Researcher: The starting design is a 93-residue minibinder, and its target is a zinc finger DksA/TraR C4-type domain-containing protein.

Target: MSVMNKHFDNDFIVQQKNRLLEMRREVMNKIHAQDKEDIAVPPEEMIEEGDIAQTFLNQELSFELRERELRRLREIDAALAKIDDGTYGICEETDEPISRKRLEKMPWTRLSIQAAEQEERDGRQYVGNQRAG

Starting binder: SEERERITRLLEAIAAELPRVEDPMLRRRIAPRRDTAAWVVRNIKGLSARLLLQIRRFLQLMLRAARQQIAESAARRRRRARSGGRGGRRARR

Co-folded model of the target and the binder:
Amino acid sequence: MSVMNKHFDNDFIVQQKNRLLEMRREVMNKIHAQDKEDIAVPPEEMIEEGDIAQTFLNQELSFELRERELRRLREIDAALAKIDDGTYGICEETDEPISRKRLEKMPWTRLSIQAAEQEERDGRQYVGNQRAG
Amino acid sequence: SEERERITRLLEAIAAELPRVEDPMLRRRIAPRRDTAAWVVRNIKGLSARLLLQIRRFLQLMLRAARQQIAESAARRRRRARSGGRGGRRARR
């Protein structure tokens, strides 16, 4: 009984791996395009002397898309690593399989929809592919 | 490079300060972004100097926000200790 959890057949895992690789390519292309644009960088005195709360909020709003792309890349790579070690599709909080429907919609997810909603209600720290945050 | 080294030190400083931040909303804003930045710098090669500077500035803001909250909490404790510490501690308990 050395067989790992086999909640999903090999055809599905190959499908999801191919989708994750394609999504990875698309995210990398966006990051490279953004990297070559003239992007405003807040001056050091704004960092050191300005209203930190307001400046932090303004920077969050200004760079949200870039942060989202970088965060998505991390989530994709974590899911690919799980495919390599045989744990893809298992909810990190409950150790039960994530629904196929959810994995088809969000190939990079680490939590069942119920576990993700519970984590949000509890106010627990969210950290990409980490269980508690 | 010097920018990557500066970023690494900022990531370490944020990780050290984050548990001391008492405001859970601030921790929730900082932790996932610190983790993403750490992953990006470790795993994505060829980032421009401008993008690395943007990452560094954002991390500088995170660290200063964390330290400001920690200092406010510490100042509150010191005021409480001065005003009530002598009375509370010396007045029998």
């Amino acid at each position: 009984m050395s067989v790992m959890n086999k909640h999903f057949d090999n055809d599905f895992i190959v499908q999801q791996k191919n989708r994750l690789l394609e999504m990875r390519r698309e995210v990398m292309n966006k990051i490279h395009a953004q990297d070559k644009e003239d992007i405003a960088v807040p001056p050091e005195e704004m960092i050191e002397e300005g209203d930190i709360a307001q400046t932090f909020l303004n920077q969050e709003l200004s760079f949200e898309l870039r942060e989202r792309e970088l965060r998505r890349l991390r989530e994709i790579d974590a899911a690919l690593a799980k495919i390599d070690d045989g744990t893809y599709g298992i909810c990190e909080e409950t150790d039960e399989p994530i629904s196929r429907k959810r994995l088809e919609k969000m190939p990079w997810t680490r939590l069942s929809i119920q576990a993700a909603e519970q984590e949000e209600r509890d106010g627990r720290q969210y950290v990409g592919n980490q269980r508690a945050g | 490079s010097e920018e990557r080294e500066r970023i690494t030190r900022l990531l370490e400083a944020i990780a050290a300060e984050l548990p001391r931040v008492e405001d859970p909303m601030l921790r929730r804003r900082i932790a996932p972004r610190r983790d993403t930045a750490a992953w990006v710098v470790r795993n994505i090669k060829g980032l421009s100097a401008r993008l690395l500077l943007q990452i560094r500035r954002f991390l500088q803001l995170m660290l200063r926000a964390a330290r400001q909250q920690i200092a406010e909490s510490a100042a509150r404790r010191r005021r409480r200790a001065r005003s009530g510490g002598r009375g509370g501690r010396r007045a029998r308990r």

How does the binder sit on the target?

Modeller: It has no placement that can be trusted. Every structure and outcome here is a computed prediction, and none comes from an experiment.

Researcher: With that design as the reference, what does Q68V in the binder's third helix do?

Modeller: Computed binding is about the same, so the reference stays. The valine rests against target E49, but that contact brings no clear advantage.

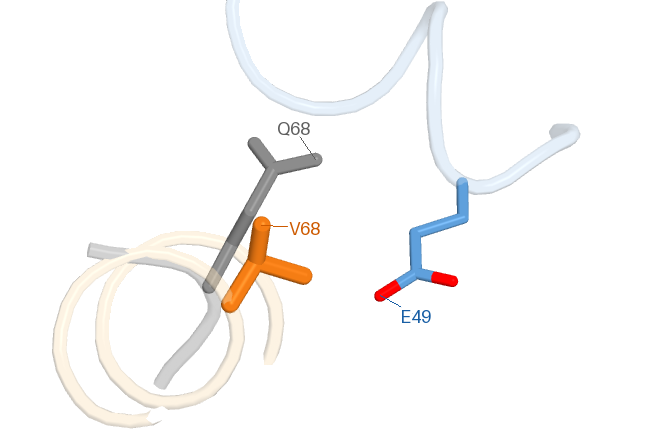
Q68V beside target E49, with the old side chain gray, the new one orange and the target in blue. These views use one predicted model apiece and draw its polar contacts as dashes; only those that persist from model to model count as bonds in the text.

Researcher: And D35V, in the binder's second helix?

Modeller: This variant is predicted to bind more weakly and is dropped. Neither version has a reliable placement, so contacts cannot explain the difference.

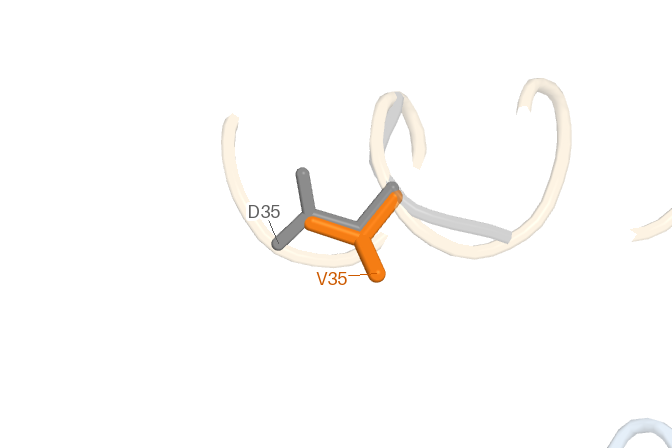
Binder mutation D35V, with no target residue near enough to draw.

Researcher: What about L61F in helix 3?

Modeller: It is inferior by the score, and leucine stays. The binder's position is still uncertain, which leaves the cause open.

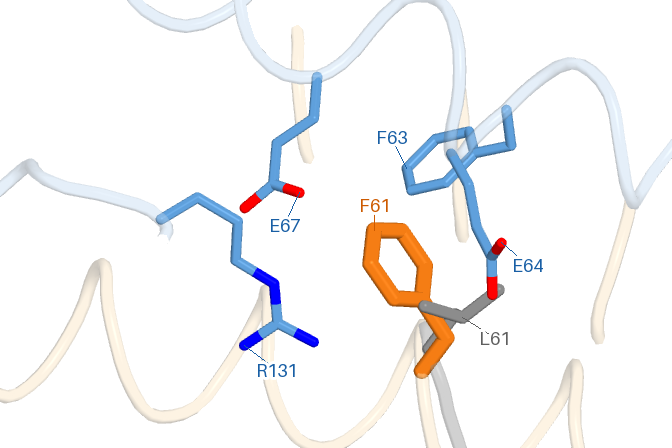
L61F with target F63, E64, E67 and R131.

Researcher: What happens with L51Y, in the same helix?

Modeller: Computed binding goes up sharply, and this becomes the reference. The binder now has a defined pose, with Y51 against target D35, I39 and R66. Tyrosine plausibly suits this mixed patch because its ring can cover nonpolar atoms while its hydroxyl tolerates charged neighbours.

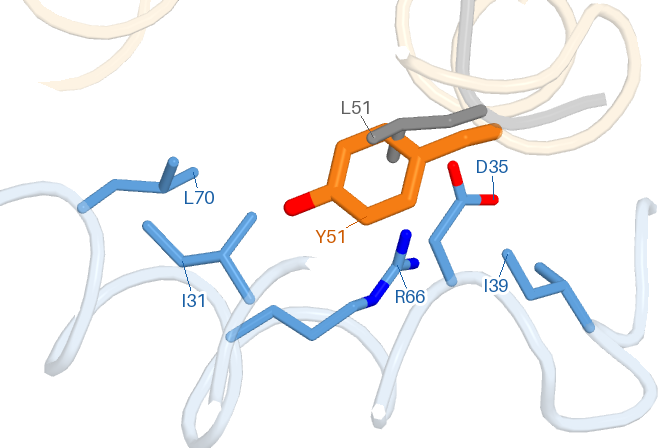
L51Y among target I31, D35, I39, R66 and L70.

Researcher: With Y51 in place, how does A37L in helix 2 fare?

Modeller: The modelled interaction gets weaker, so alanine stays. Leucine reaches target F63 where alanine has no lasting partner, but binder S48 and R50 lose hydrogen bonds to target D35 and I39, respectively. The extra bulk may cost more elsewhere than it gains locally.

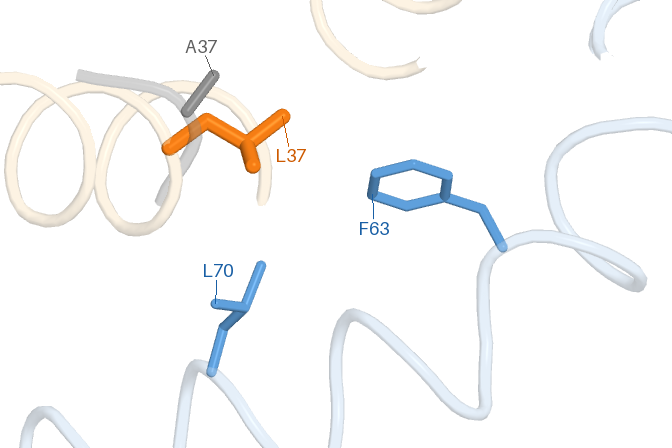
A37L near target F63 and L70.

Researcher: What about D35S+F58Y, spanning helices 2 and 3?

Modeller: The pair is predicted to destabilize the complex greatly and is set aside. Binder position 35 loses a glancing contact with target R74, while Y58 keeps the phenylalanine's target neighbours, F56, Q59, E60 and F63. Burying the added hydroxyl could be costly, but either mutation might be responsible.

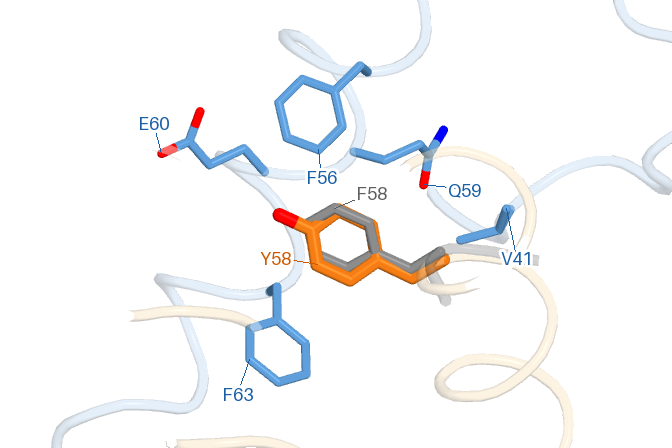
F58Y with target V41, F56, Q59, E60 and F63.

Researcher: And R29F+F58N?

Modeller: Computed binding falls steeply, and neither is kept. In the reference, binder R29 in helix 2 forms a salt bridge with target E60, and both it and binder F58 touch target F56. The variant has no dependable pose, perhaps because it removes a charge pair and a well-surrounded ring together.

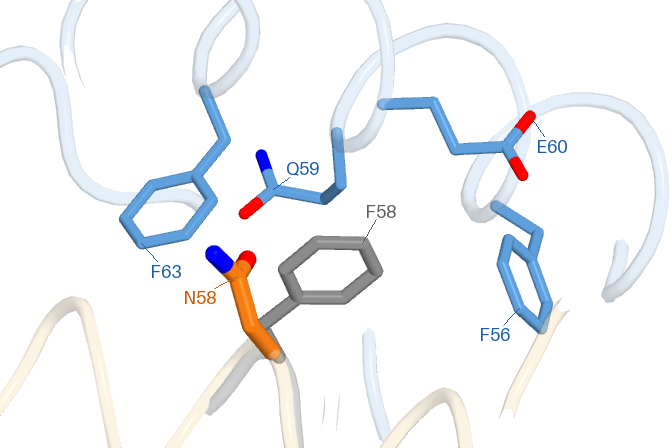
F58N laid onto the earlier pose, beside target F56, Q59, E60 and F63.

Researcher: What does V40A do in helix 2?

Modeller: The variant is predicted to bind more tightly and becomes the reference. Both side chains touch target L70. The smaller one may let the helix settle more comfortably, though the contacts show no clear reason.

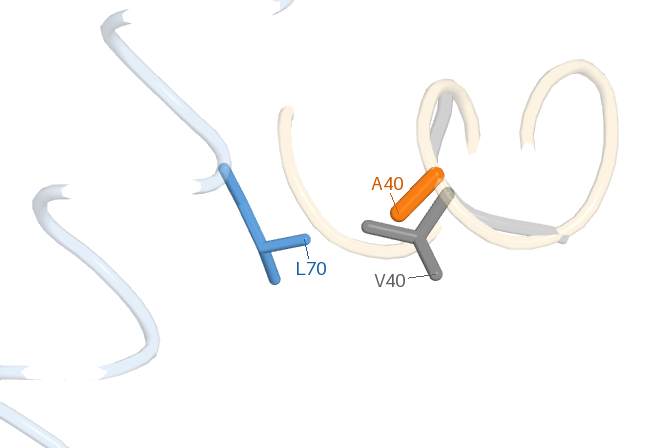
V40A beside target L70.

Researcher: Carrying Y51 and A40, what comes of D35Y+L53F?

Modeller: The modelled interaction gets much weaker, so the reference holds. Binder Y35 leans on target R74 more fully than the aspartate does, but F53 in helix 3 loses the leucine's contact with target V41. Binder W39 also leaves target D77. The effects of the two new rings cannot be separated.

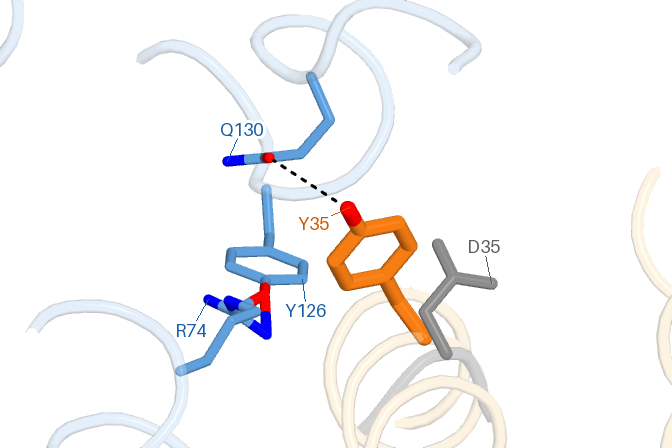
D35Y with target R74, Y126 and Q130.

Researcher: How about Q54E in helix 3?

Modeller: It is far inferior by the score and is dropped. Glutamine touches target V41 and F63 and hydrogen-bonds to R66. Glutamate makes a salt bridge with R66 but gives up those nonpolar neighbours, and binder R57 loses its bond to the backbone of target P42. The charge pair apparently cannot repay those losses.

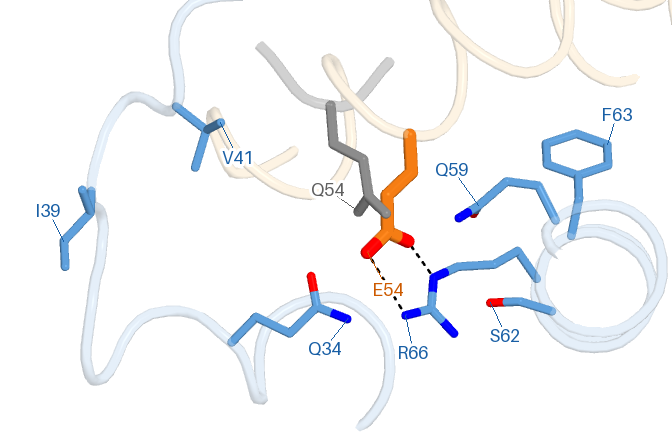
Q54E among target I39, V41, F63 and R66.

Researcher: And W39E in helix 2?

Modeller: Predicted binding is much weaker, so tryptophan stays. Its broad ring spans target L73, R74 and D77, whereas glutamate reaches only R74 and the binder shifts. This site seems to reward surface coverage more than a charge complementary to the arginine.

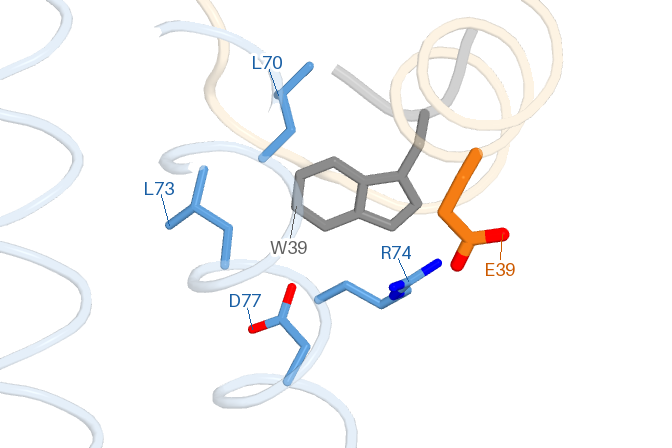
W39E facing target L70, L73, R74 and D77.

Researcher: What does R64K change in helix 3?

Modeller: Computed binding hardly moves, and the reference keeps arginine. Lysine loses the hydrogen bonds to the target backbone at I47, E48 and G50, but still lies along I47, E48 and I52. A long, positive side chain may be enough beside this acidic stretch.

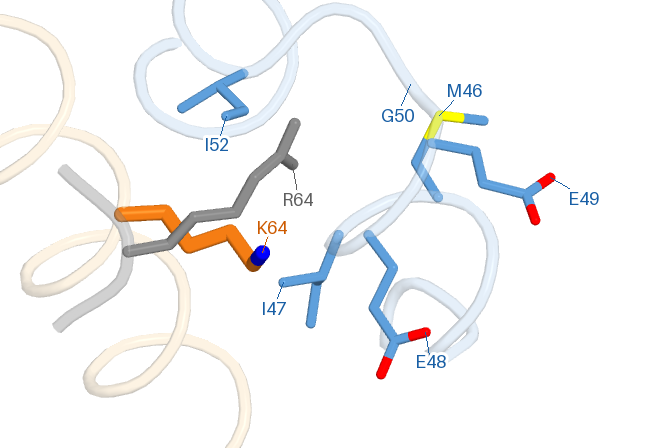
R64K alongside target I47, E48, E49, G50 and I52.

Researcher: And Q60M, one turn earlier?

Modeller: It is predicted to destabilize the complex severely and is discarded. Glutamine touches target I47, while methionine moves to target E44, and binder R29 leaves target F56. A polar side chain may fit this acidic region better, but the contacts do not clearly account for so large a drop.

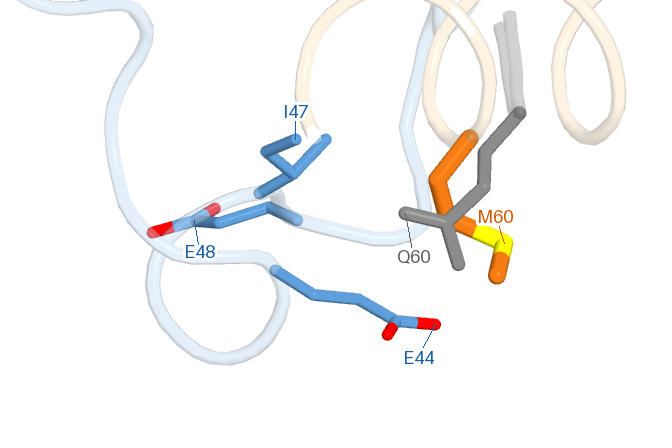
Q60M with target E44, I47 and E48.

Researcher: What about S48K, in the loop between helices 2 and 3?

Modeller: Computed binding goes down a long way, so serine stays. It hydrogen-bonds to target D35 through both backbone and side chain. Lysine engages target H32 instead, the pose moves, and binder W39 loses target L73 and D77. The short hydroxyl side chain probably helps position the loop.

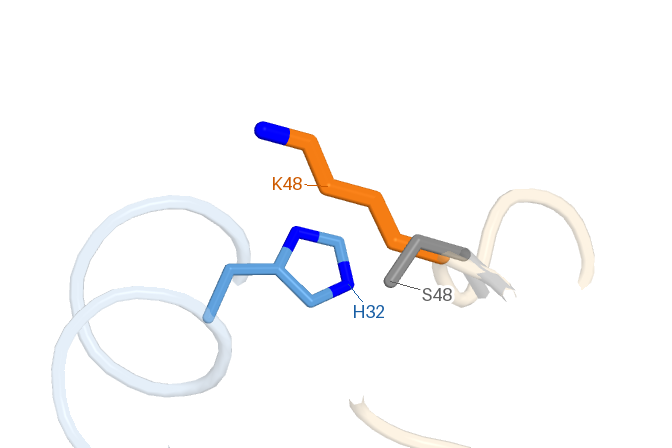
S48K beside target H32.

Researcher: How does R33F+I44V fare?

Modeller: The modelled interaction gets stronger, making this the reference. In helix 2, F33 trades the arginine's salt bridges with target E60 and E67 for packing against F63 and E67. In the loop, V44 keeps target L73 and adds M28. The pose shifts, bringing binder L26 onto target F56. Better nonpolar contact may outweigh the lost charge pairs, though neither mutation can be credited alone.

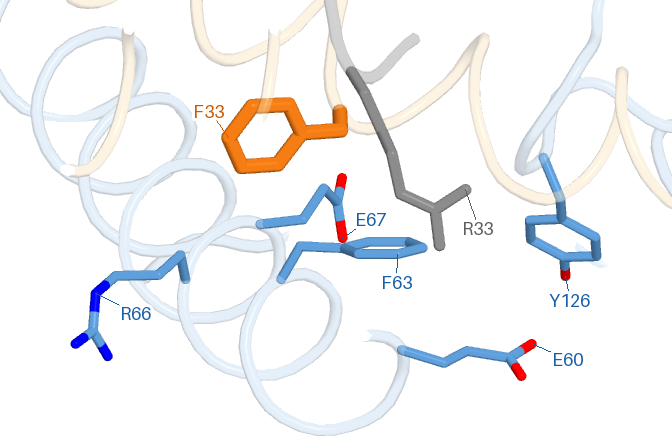
R33F among target E60, F63, R66 and E67.

Researcher: From that reference, what does R50Y+R64F do in helix 3?

Modeller: This variant is predicted to bind more weakly and is not kept. Binder R50 hydrogen-bonds to the target backbone at D35 and E37. Binder R64 does so at E44 and I47 and forms a salt bridge with target E49. The rings retain some packing but none of those bonds, a likely cost that cannot be pinned on one mutation.

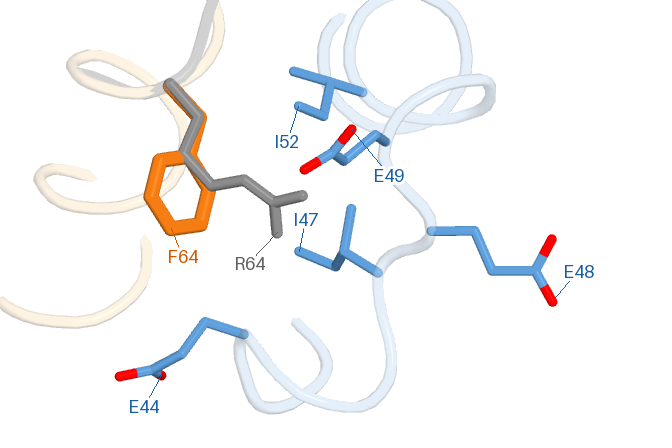
R64F with target E44, I47, E48, E49 and I52.

Researcher: What about F58W alone?

Modeller: Computed binding goes down, and phenylalanine stays. Tryptophan keeps target S62 and F63 but exchanges V41 for R66, while binder R50 and L53 lose target I39. The larger ring may disturb the fit against that target loop.

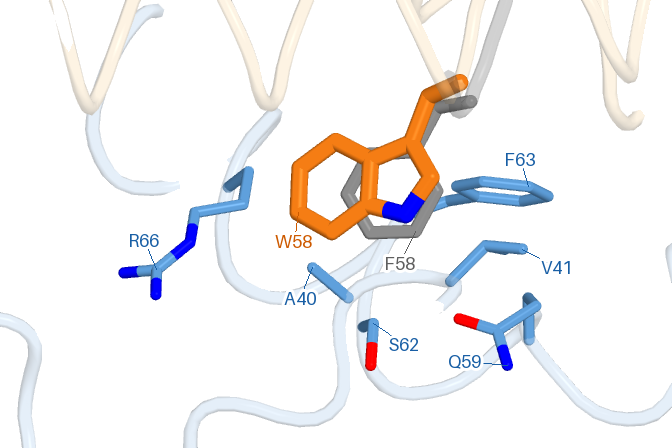
F58W among target V41, S62, F63 and R66.

Researcher: And L61Y?

Modeller: It is predicted to bind far more weakly, so it is dropped. Leucine nestles among target V41, T55, F56 and Q59. Tyrosine retains only F56 of these, bonding to its backbone and reaching target I52, while binder P32 and T36 lose target E67. Since L61F also lowers computed binding, an aromatic ring may be the wrong shape here.

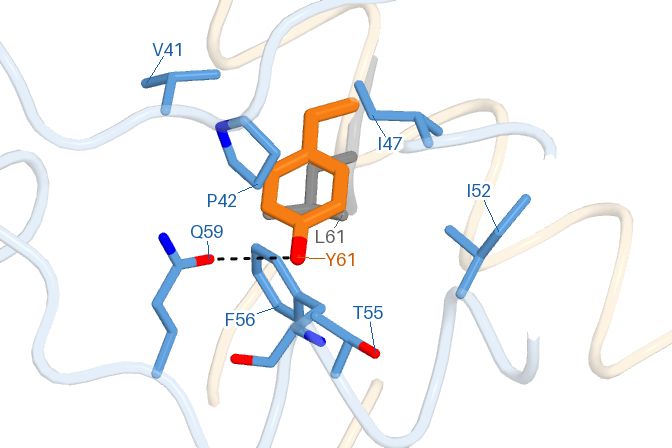
L61Y with target V41, I52, T55, F56 and Q59.

Researcher: Which design comes out best overall?

Modeller: The one carrying R33F+V40A+I44V+L51Y. It is predicted to bind far more tightly than the start, with a confidently modelled interface formed by helices 2 and 3 and their connecting loop.

Final binder: SEERERITRLLEAIAAELPRVEDPMLRRRIAPFRDTAAWAVRNVKGLSARYLLQIRRFLQLMLRAARQQIAESAARRRRRARSGGRGGRRARR

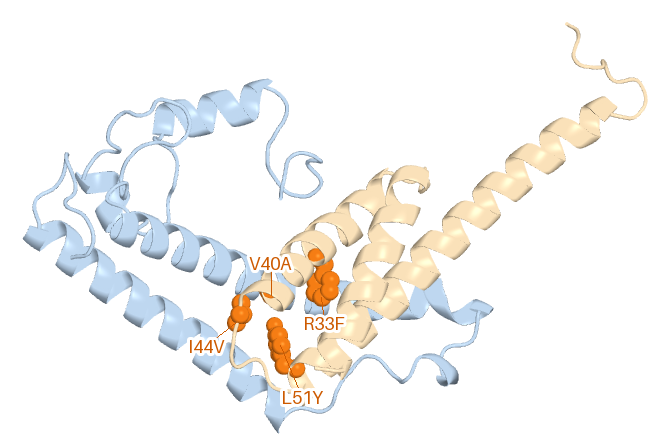
The final complex, with the target pale blue, the binder pale orange and the side chains that differ from the start as orange spheres.

Researcher: So what does this target want from a binder?

Modeller: The predictions favor nonpolar packing along the target's long helix and polar bonds to the neighbouring loops. Tyrosine at binder position 51, against target I31 and R66, has the clearest support. Helix 2 does best with a broad ring at 39, covering target L73, R74 and D77, and a small side chain at 40 against target L70. Binder F33 and V44 are favored as a pair. On helix 3, the preference is for phenylalanine at 58 and leucine at 61, which together cover target V41, F56 and F63.

Around that core, the predictions favor serine at binder position 48 for target D35, and neutral glutamines at 54 and 60 for target R66 and E44. Binder R50 and R64 supply hydrogen bonds to the target backbone, and lysine appears tolerable at 64.

They argue against extra bulk at binder positions 37, 58 and 61, glutamate at 39 or 54, and replacing both of those arginines with rings. A new salt bridge or hydrogen bond is not enough by itself, as several variants gain one while losing packing, and their computed binding falls.